# Changing a nanobody against a thioredoxin-like fold protein

The target is a thioredoxin-like fold domain-containing protein from unclassified Chloroflexota.

Target sequence, which may be one domain of the protein: MKIKVLGTGCYNCIKLEALLAELLGELKLKATVERVDDPVAIERYMAGELPGLVIDEVLVCESRLPGREELKSWLIQAQAIPMKQSA

Starting nanobody, numbered sequentially along the chain: QVQLVETGGGLVQPGGSLKLSCAASGSDFSLYGFGWYRQAPGKQRELVATMTSIGPTYSEDSVKGRFTISRDNAKNTVYLQMNSLKPEDTAVYYCNAIHPRRLGQAYWGQGTQVTVSS

The two are predicted to dock like this:
């Protein structure tokens, strides 16, 4: 599972990263979390406000911080995303 | 495009059992992941159990060993078997469906009331 946080280190971006780390540990999921702050790279995924959340190349959320239970559900269900070689 | 209907709720004594059903209408049932949630009065809705479309399941610690999620693809139905029920399990139970390629777009049922009272 490859997770990208689209953002420039804003408050909500930092909170999203912290929440991801907590939930991945709780769920015992193997994942990488990468911050993407390059404007060109961000535009490939989203047009809304930061932060954005991408899981295995699927844009899941933008323009808000997801709730804890909501994000937990997405991490669990993301295990069914078909594996891809690249974005 | 997926409609969900929960049934099987009711009044039960502590220690009793209920089996909830979540009947899904629409195409591609086998592609969806499903979850059961509950919301007690004055509390936030909480995840109870979930099942991915590829098999892995998850249960919250408060219900682990007592509640079991399952699915029947032939009947397009997801179940929650609830055993050893306690008064604190009293809540409205909801199912949802999530396509793994559209994680931010869940479909929700209307809910079914479960009341555990002596």
């Amino acid at each position: 599972m490859k997770i990208k946080v689209l953002g420039t280190g804003c408050y909500n971006c930092i909170k999203l990263e912290a929440l991801l780390a907590e939930l991945l540990g709780e769920l015992k999921l193997k994942a990488t979390v990468e911050r993407v702050d390059d404007p060109v790279a961000i535009e490939r995924y989203m047009a809304g406000e930061l932060p954005g959340l991408v899981i295995d190349e699927v844009l899941v959320c933008e323009s808000r911080l997801p709730g804890r239970e909501e994000l937990k559900s997405w991490l669990i269900q993301a295990q069914a995303i078909p594996m891809k070689q690249s974005a | 495009q997926v409609q969900l209907v929960e049934t099987g709720g009711g009044l039960v004594q502590p220690g009793g059992s209920l089996k909830l059903s979540c009947a899904a209408s629409g195409s591609d049932f086998s592609l969806y992941g499903f979850g059961w949630y509950r919301q007690a009065p004055g509390k936030q809705r909480e995840l109870v159990a979930t099942m991915t479309s590829i098999g892995p399941t998850y249960s919250e610690d408060s219900v682990k060993g007592r509640f079991t999620i399952s699915r029947d693809n032939a009947k397009n139905t997801v179940y929650l078997q609830m055993n050893s029920l306690k008064p604190e399990d009293t809540a409205v139970y909801y199912c949802n469906a999530i396509h793994p390629r559209r994680l931010g777009q869940a479909y929700w049922g209307q809910g079914t009331q479960v009341t555990v009272s002596s």

Every structure and outcome here is a computer prediction, with no lab measurement behind it.

Variant 1. Do the binder changes S53T and Y58D help, hurt or make no difference? Prediction: they hurt, so the starting design stays as the incumbent, the best so far. In the binder's CDR2 loop, S53 grazes target A80, while Y58 rests against target L27 and I76. The variant cannot be placed reliably on the target, but a short, charged aspartate is probably a poor substitute for a ring on that greasy patch.

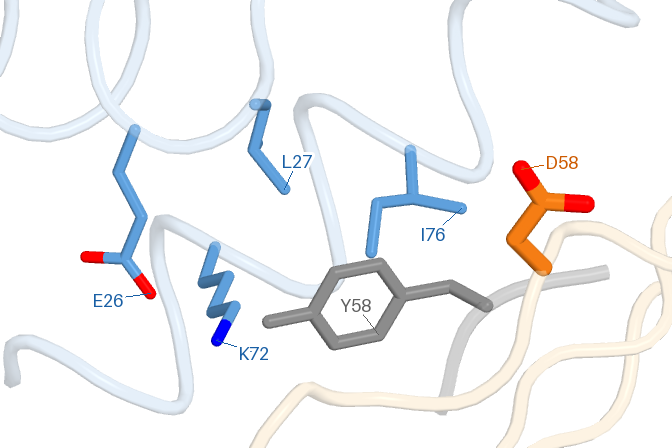
Y58D near target E26, L27, K72 and I76, with the old side chain gray, the new one orange and target residues blue. The close-ups each come from a single predicted structure, whose polar contacts are dashed; the discussion ignores those that don't recur across predictions.

Variant 2. How does G33L with L103I compare with the incumbent in predicted affinity? Prediction: it falls far short. Binder G33, in CDR1, only brushes target Q77. L103, in CDR3, nestles among target V60, W74, Q77 and A78 and makes a backbone hydrogen bond to W74. No dependable binding position emerges; isoleucine's different branching may spoil that fit, or leucine may crowd position 33.

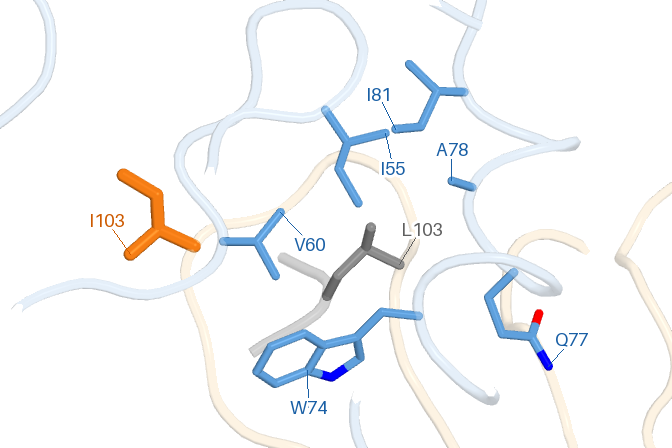
L103I, overlaid on the earlier pose, among target V60, W74, Q77 and A78.

Variant 3. What affinity change is expected from P100W, R101F and G104L? Prediction: a large decrease. In the incumbent's CDR3, P100 lies against target A80 and I81, R101 meets target P82, and G104 skims target V60 and W74. The new contacts are uncertain. Replacing both a rigid proline and a flexible glycine with bulky residues could reshape the loop.

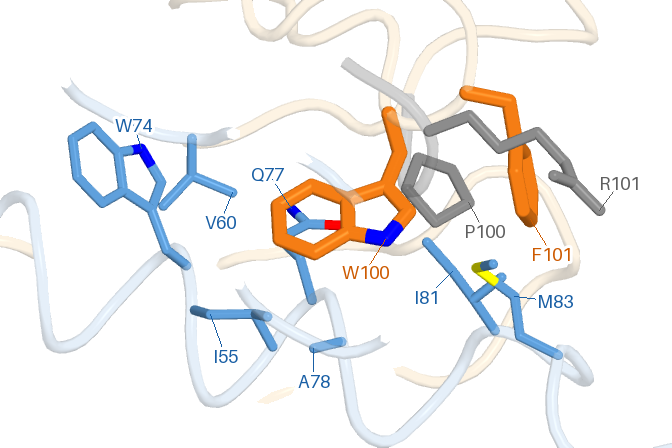
P100W and R101F with target W74, Q77, I81 and M83.

Variant 4. How would G33S and L103V alter the binder's engagement with the target? Prediction: they weaken it greatly. No trustworthy arrangement of the complex is found. Valine may be too short to fill leucine's place between target V60, W74 and A78, though the serine added near target Q77 could also be responsible.

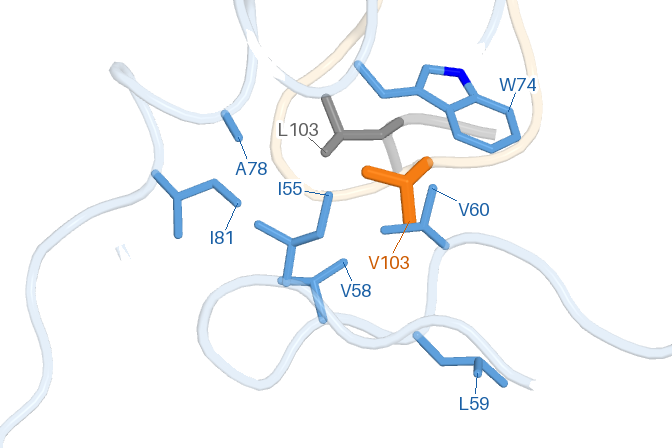
L103V, overlaid on the earlier pose, near target V60, W74 and A78.

Variant 5. Do G33Q and G104H improve or worsen binding? Prediction: they worsen it sharply. Both binder glycines touch the target lightly, G33 at Q77 and G104 at V60 and W74. Where the variant would sit is unclear, but one or both sites may lack room for a side chain this large.

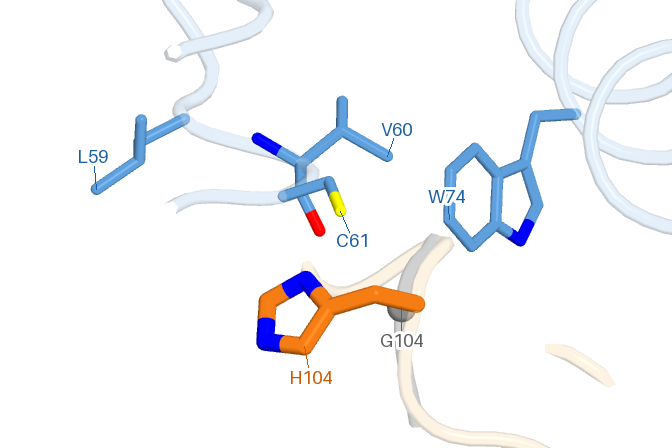
G104H, overlaid on the earlier pose, beside target L59, V60, C61 and W74.

Variant 6. Is T52L with L103S helpful, harmful or neutral? Prediction: very harmful. The incumbent's T52, in CDR2, leans on target I76, and its L103 fills the hydrophobic site around target V60 and W74. The variant has no reliable placement. A small, polar serine would plausibly give up much of that packing, although T52L may contribute too.

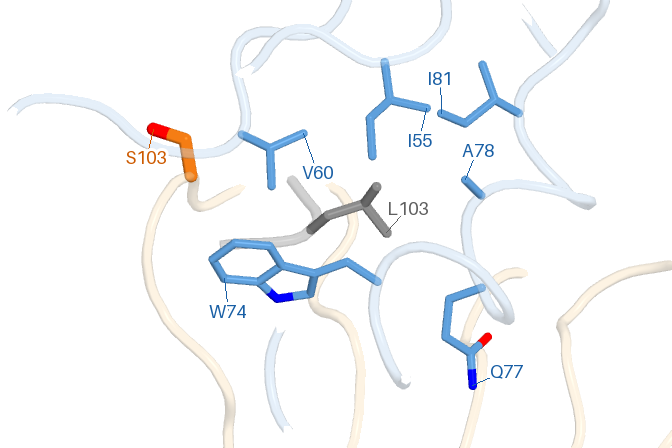
L103S, overlaid on the earlier pose, facing target V60, W74, Q77 and A78.

Variant 7. Where does the modelled affinity of G33Y with T50Y stand against the incumbent's? Prediction: far below it. Binder G33 and the CDR2 residue T50 both lie just within reach of target Q77, and T50 also brushes target I76. Two tyrosines may overfill this space, though the complex is too uncertain to show it.

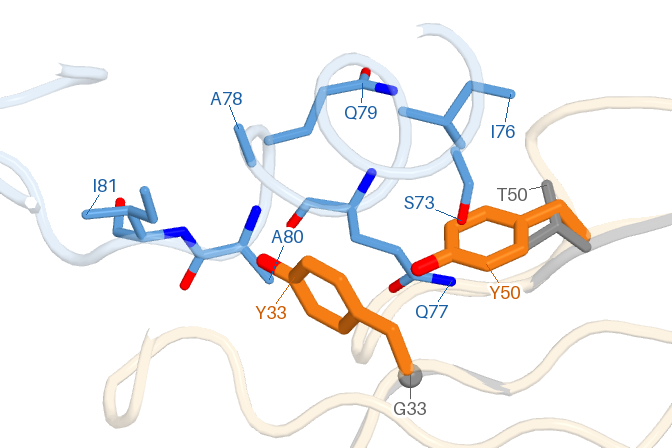
T50Y and G33Y, overlaid on the earlier pose, along target S73, I76, Q77 and A80.

Variant 8. What is the expected effect on affinity of L31R, S53A and R101W? Prediction: an increase. Binder R101 sits against target P82, close to the like charge of target K84. Tryptophan removes the binder's charge there, lies on target I81 and hydrogen-bonds to its backbone. In CDR1, R31 reaches target M83 where leucine had no steady contact, while binder A53 touches the target only lightly. The tryptophan is a plausible source of the gain, but it is not tested alone. All three changes carry forward.

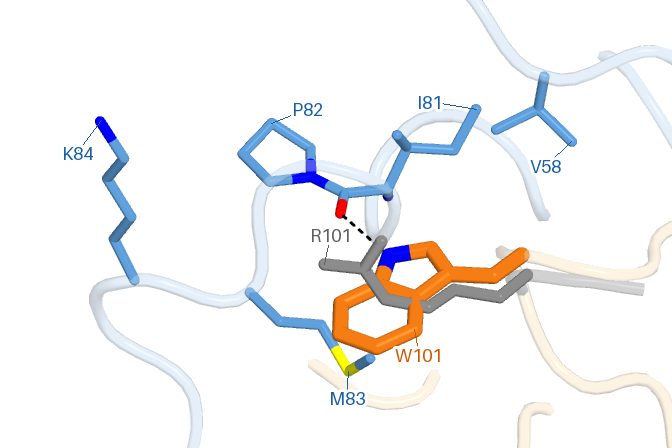
R101W beside target I81, P82, M83 and K84.

Variant 9. What would T50D and L103I do to engagement? Prediction: they weaken it severely. The binder finds no convincing position. Aspartate would bring a charge close to target I76, where shedding water could be costly, and isoleucine again alters the side chain facing target V60 and W74. L103I has now fared badly with two different partners, which casts suspicion on it without isolating it.

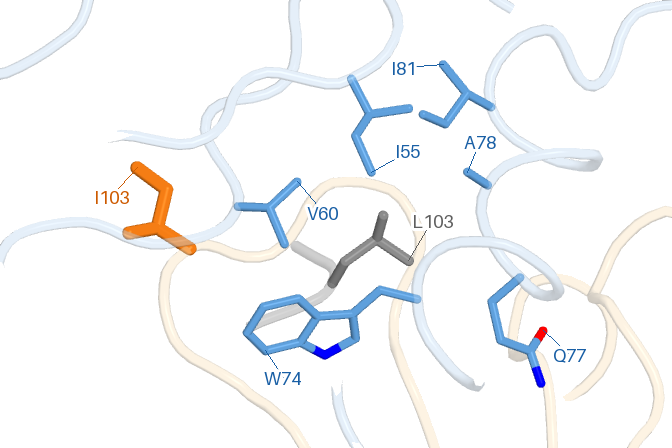
L103I, overlaid on the earlier pose, with target I55, V60, W74 and A78.

Variant 10. Is binding improved or worsened by I98R and G104L? Prediction: it is greatly worsened. The incumbent's I98, in CDR3, makes glancing contact with target S73, W74 and Q77, and its G104 also borders W74. The new contacts cannot be read with confidence. A long, charged arginine and an added leucine may be more than this part of the interface can accommodate.

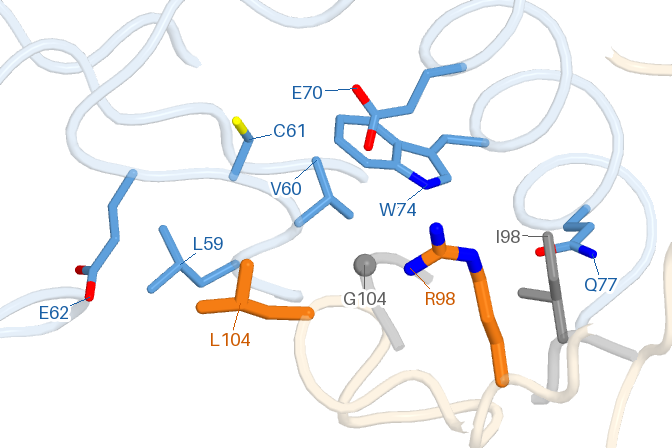
I98R and G104L near target V60, E62, E70, W74 and Q77.

Variant 11. Do L103D and G104F help, hurt or leave things level? Prediction: they hurt badly. Again the complex is unresolved. Aspartate puts a negative charge where leucine met the nonpolar surfaces of target V60, W74 and A78, a likely mismatch, and the phenylalanine next door may add crowding.

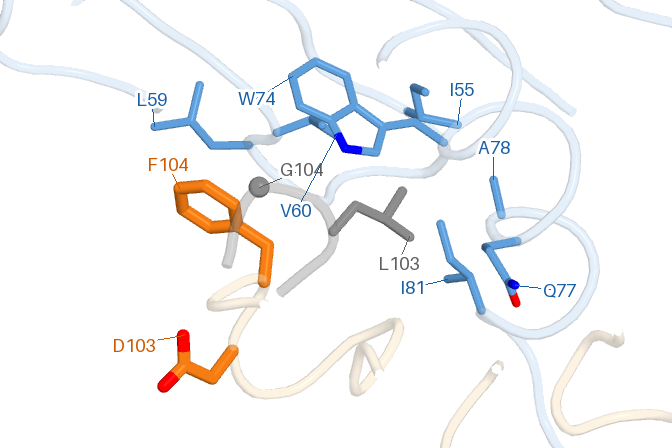
G104F and L103D, overlaid on the earlier pose, by target V60, W74 and A78.

Variant 12. How does T50I with M51I measure up to the incumbent in computed affinity? Prediction: it comes out ahead. Where binder T50 only grazed the target helix, I50 fits against its S73, I76 and Q77. Binder position 51 loses a backbone hydrogen bond to target Q77, while binder Y58 gains a hydrogen bond to target K72. A moderately larger, nonpolar side chain at 50 seems to fill spare room, though the two changes cannot be separated. Both join the incumbent.

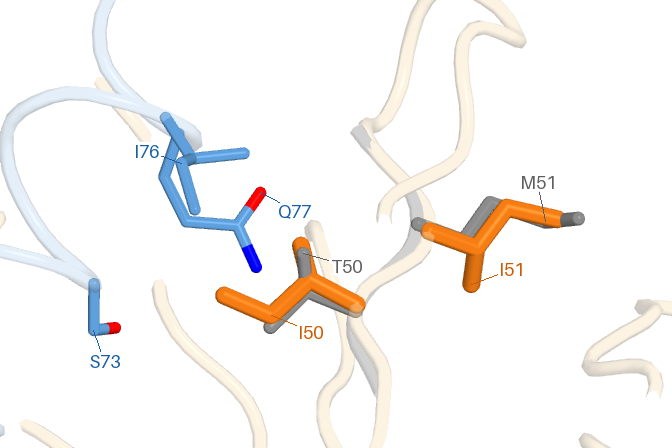
T50I and M51I against target S73, I76 and Q77.

Variant 13. Which way is affinity expected to move with R31Q, A53P and Y58F? Prediction: steeply down. Binder F58 keeps the ring's contacts with target L27, K72 and I76 but, lacking a hydroxyl, drops the hydrogen bond to K72. Binder F34 also loses its backbone hydrogen bond to target Q77. P53 now presses on target A80, and Q31 gives up arginine's faint contacts around target M83. The lost hydrogen bonds may explain the drop, but no single change can be blamed.

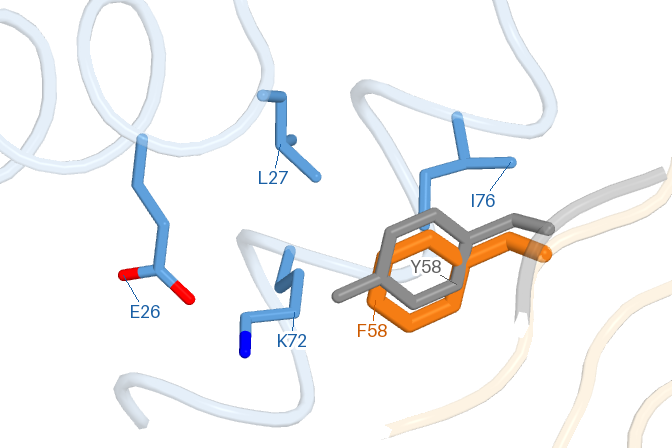
Y58F with target E26, L27, K72 and I76.

Variant 14. How would P56L and G104S affect engagement with the target? Prediction: they strengthen it. In CDR2, L56 reaches target Q79, where proline made no lasting contact. Binder S104 turns glycine's light touch into a hydrogen bond to the backbone of target V60 and packing against target W74. Serine may be small enough to fit where leucine, histidine and phenylalanine are not. The gains appear to outweigh a lost hydrogen bond between binder framework residue Y37 and target S73, and both changes are kept.

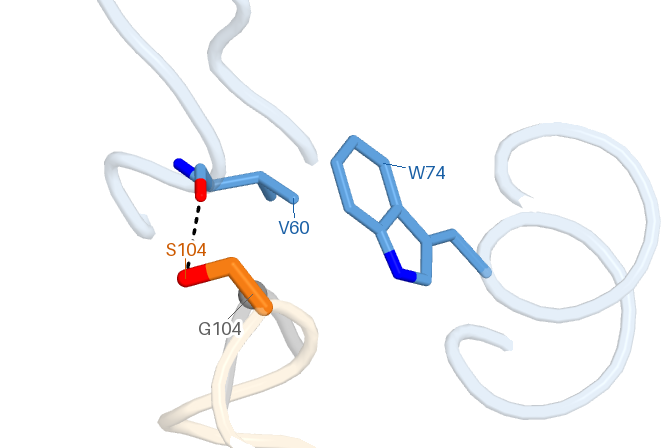
G104S beside target V60 and W74.

Variant 15. Will T52W and Y58W improve or worsen binding to the target? Prediction: they worsen it severely. In the incumbent, T52 and Y58 share target I76, and Y58 also contacts target L27 and hydrogen-bonds to target K72. The variant lacks a credible binding position, perhaps because two tryptophans cannot fit around the same target side chain.

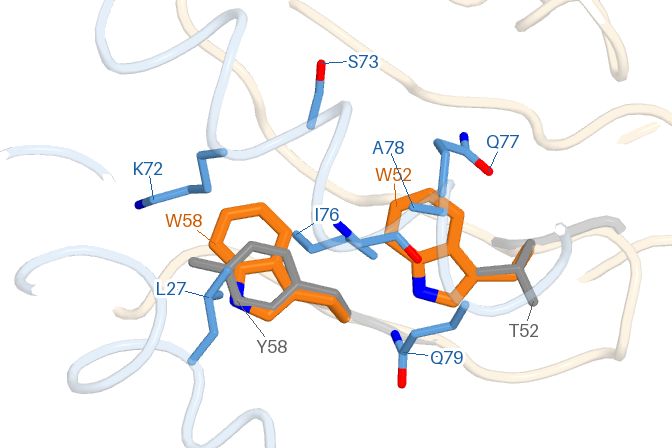
Y58W and T52W, overlaid on the earlier pose, around target L27, K72 and I76.

Variant 16. How do G33D and Y58L rate: helpful, harmful or neutral? Prediction: strongly harmful. No firm picture of the new contacts emerges. Leucine keeps binder position 58 hydrophobic but offers neither a flat ring for target L27 and I76 nor a hydroxyl for target K72. Aspartate at 33 may also intrude near target Q77.

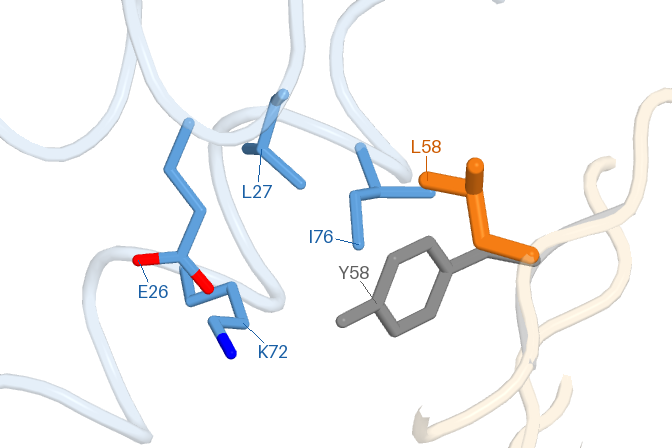
Y58L, overlaid on the earlier pose, near target L27, K72 and I76.

Variant 17. How does the predicted affinity of G33N with Y58E compare with the incumbent's? Prediction: it trails by a wide margin. Glutamate could in principle pair with target K72, but it would surrender tyrosine's ring packing and sit near the negative target E26. With the binder's placement in doubt and its G33 replaced as well, the cause stays open.

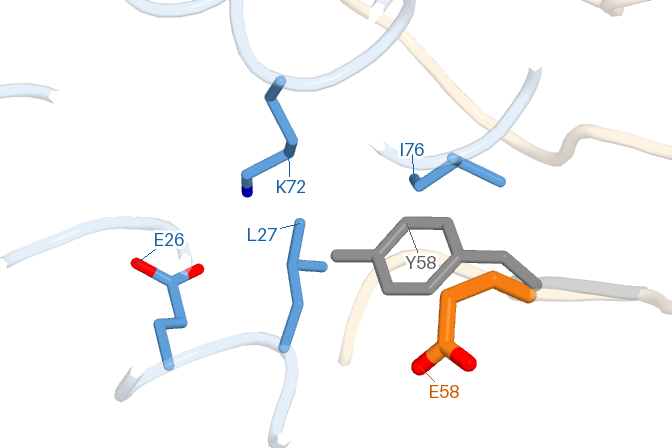
Y58E, overlaid on the earlier pose, with target E26, L27, K72 and I76.

Variant 18. What shift in affinity is expected from I51L and A53L? Prediction: a decrease, so the incumbent stands. Binder position 51 brushes target Q77 both before and after, while L53 trades alanine's light contacts with target Q77 and A80 for packing on target M83. Binder framework residue E60 also comes close to the like-charged target E26. That repulsion may count, but the contacts do not clearly explain the loss.

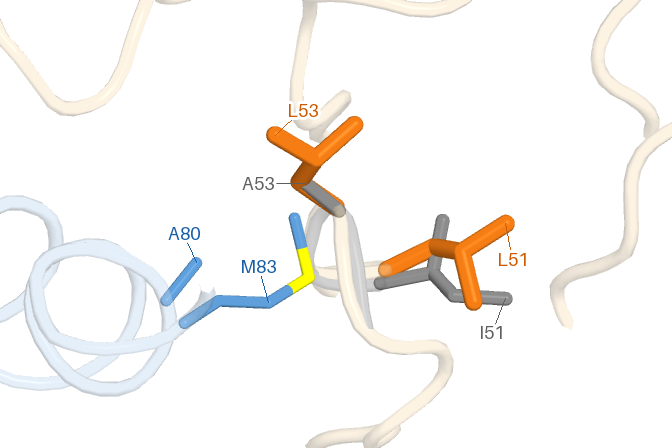
A53L and I51L with target A80 and M83.

The best design overall is variant 14, which carries L31R, T50I, M51I, S53A, P56L, R101W and G104S. It is predicted to bind far better than the starting nanobody, and its interface is modelled with confidence.

Final sequence: QVQLVETGGGLVQPGGSLKLSCAASGSDFSRYGFGWYRQAPGKQRELVAIITAIGLTYSEDSVKGRFTISRDNAKNTVYLQMNSLKPEDTAVYYCNAIHPWRLSQAYWGQGTQVTVSS

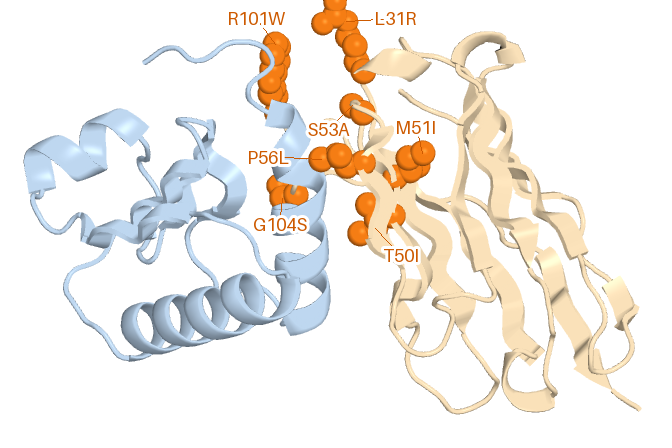
The whole final complex, with the target pale blue, the binder pale orange and side chains that differ from the start as orange spheres.

The predictions favor a binder that covers the target helix running through K72, W74, I76, Q77 and I81 with closely fitted, largely nonpolar side chains. In CDR3, that means leucine at 103 for the site formed by target V60, W74, Q77 and A78, and a small hydrogen-bonding serine at 104. Proline at 100 and an uncharged tryptophan at 101 cover target I81.

In CDR2, they favor medium-sized hydrophobic residues at 50, 54 and 56, a compact threonine at 52, and tyrosine at 58, whose ring meets target L27 and I76 while it hydrogen-bonds to target K72. Binder E60 adds a salt bridge to that same lysine, and binder F34 and L47 supply backbone hydrogen bonds to target Q77 and E69, respectively.

They disfavor replacing binder G33, Y58 or L103, even conservatively, as well as bulk at 52 or 104 and a charge or large ring at 50. Every variant combines changes, so these preferences are inferred from patterns across variants, and none is established for one residue alone.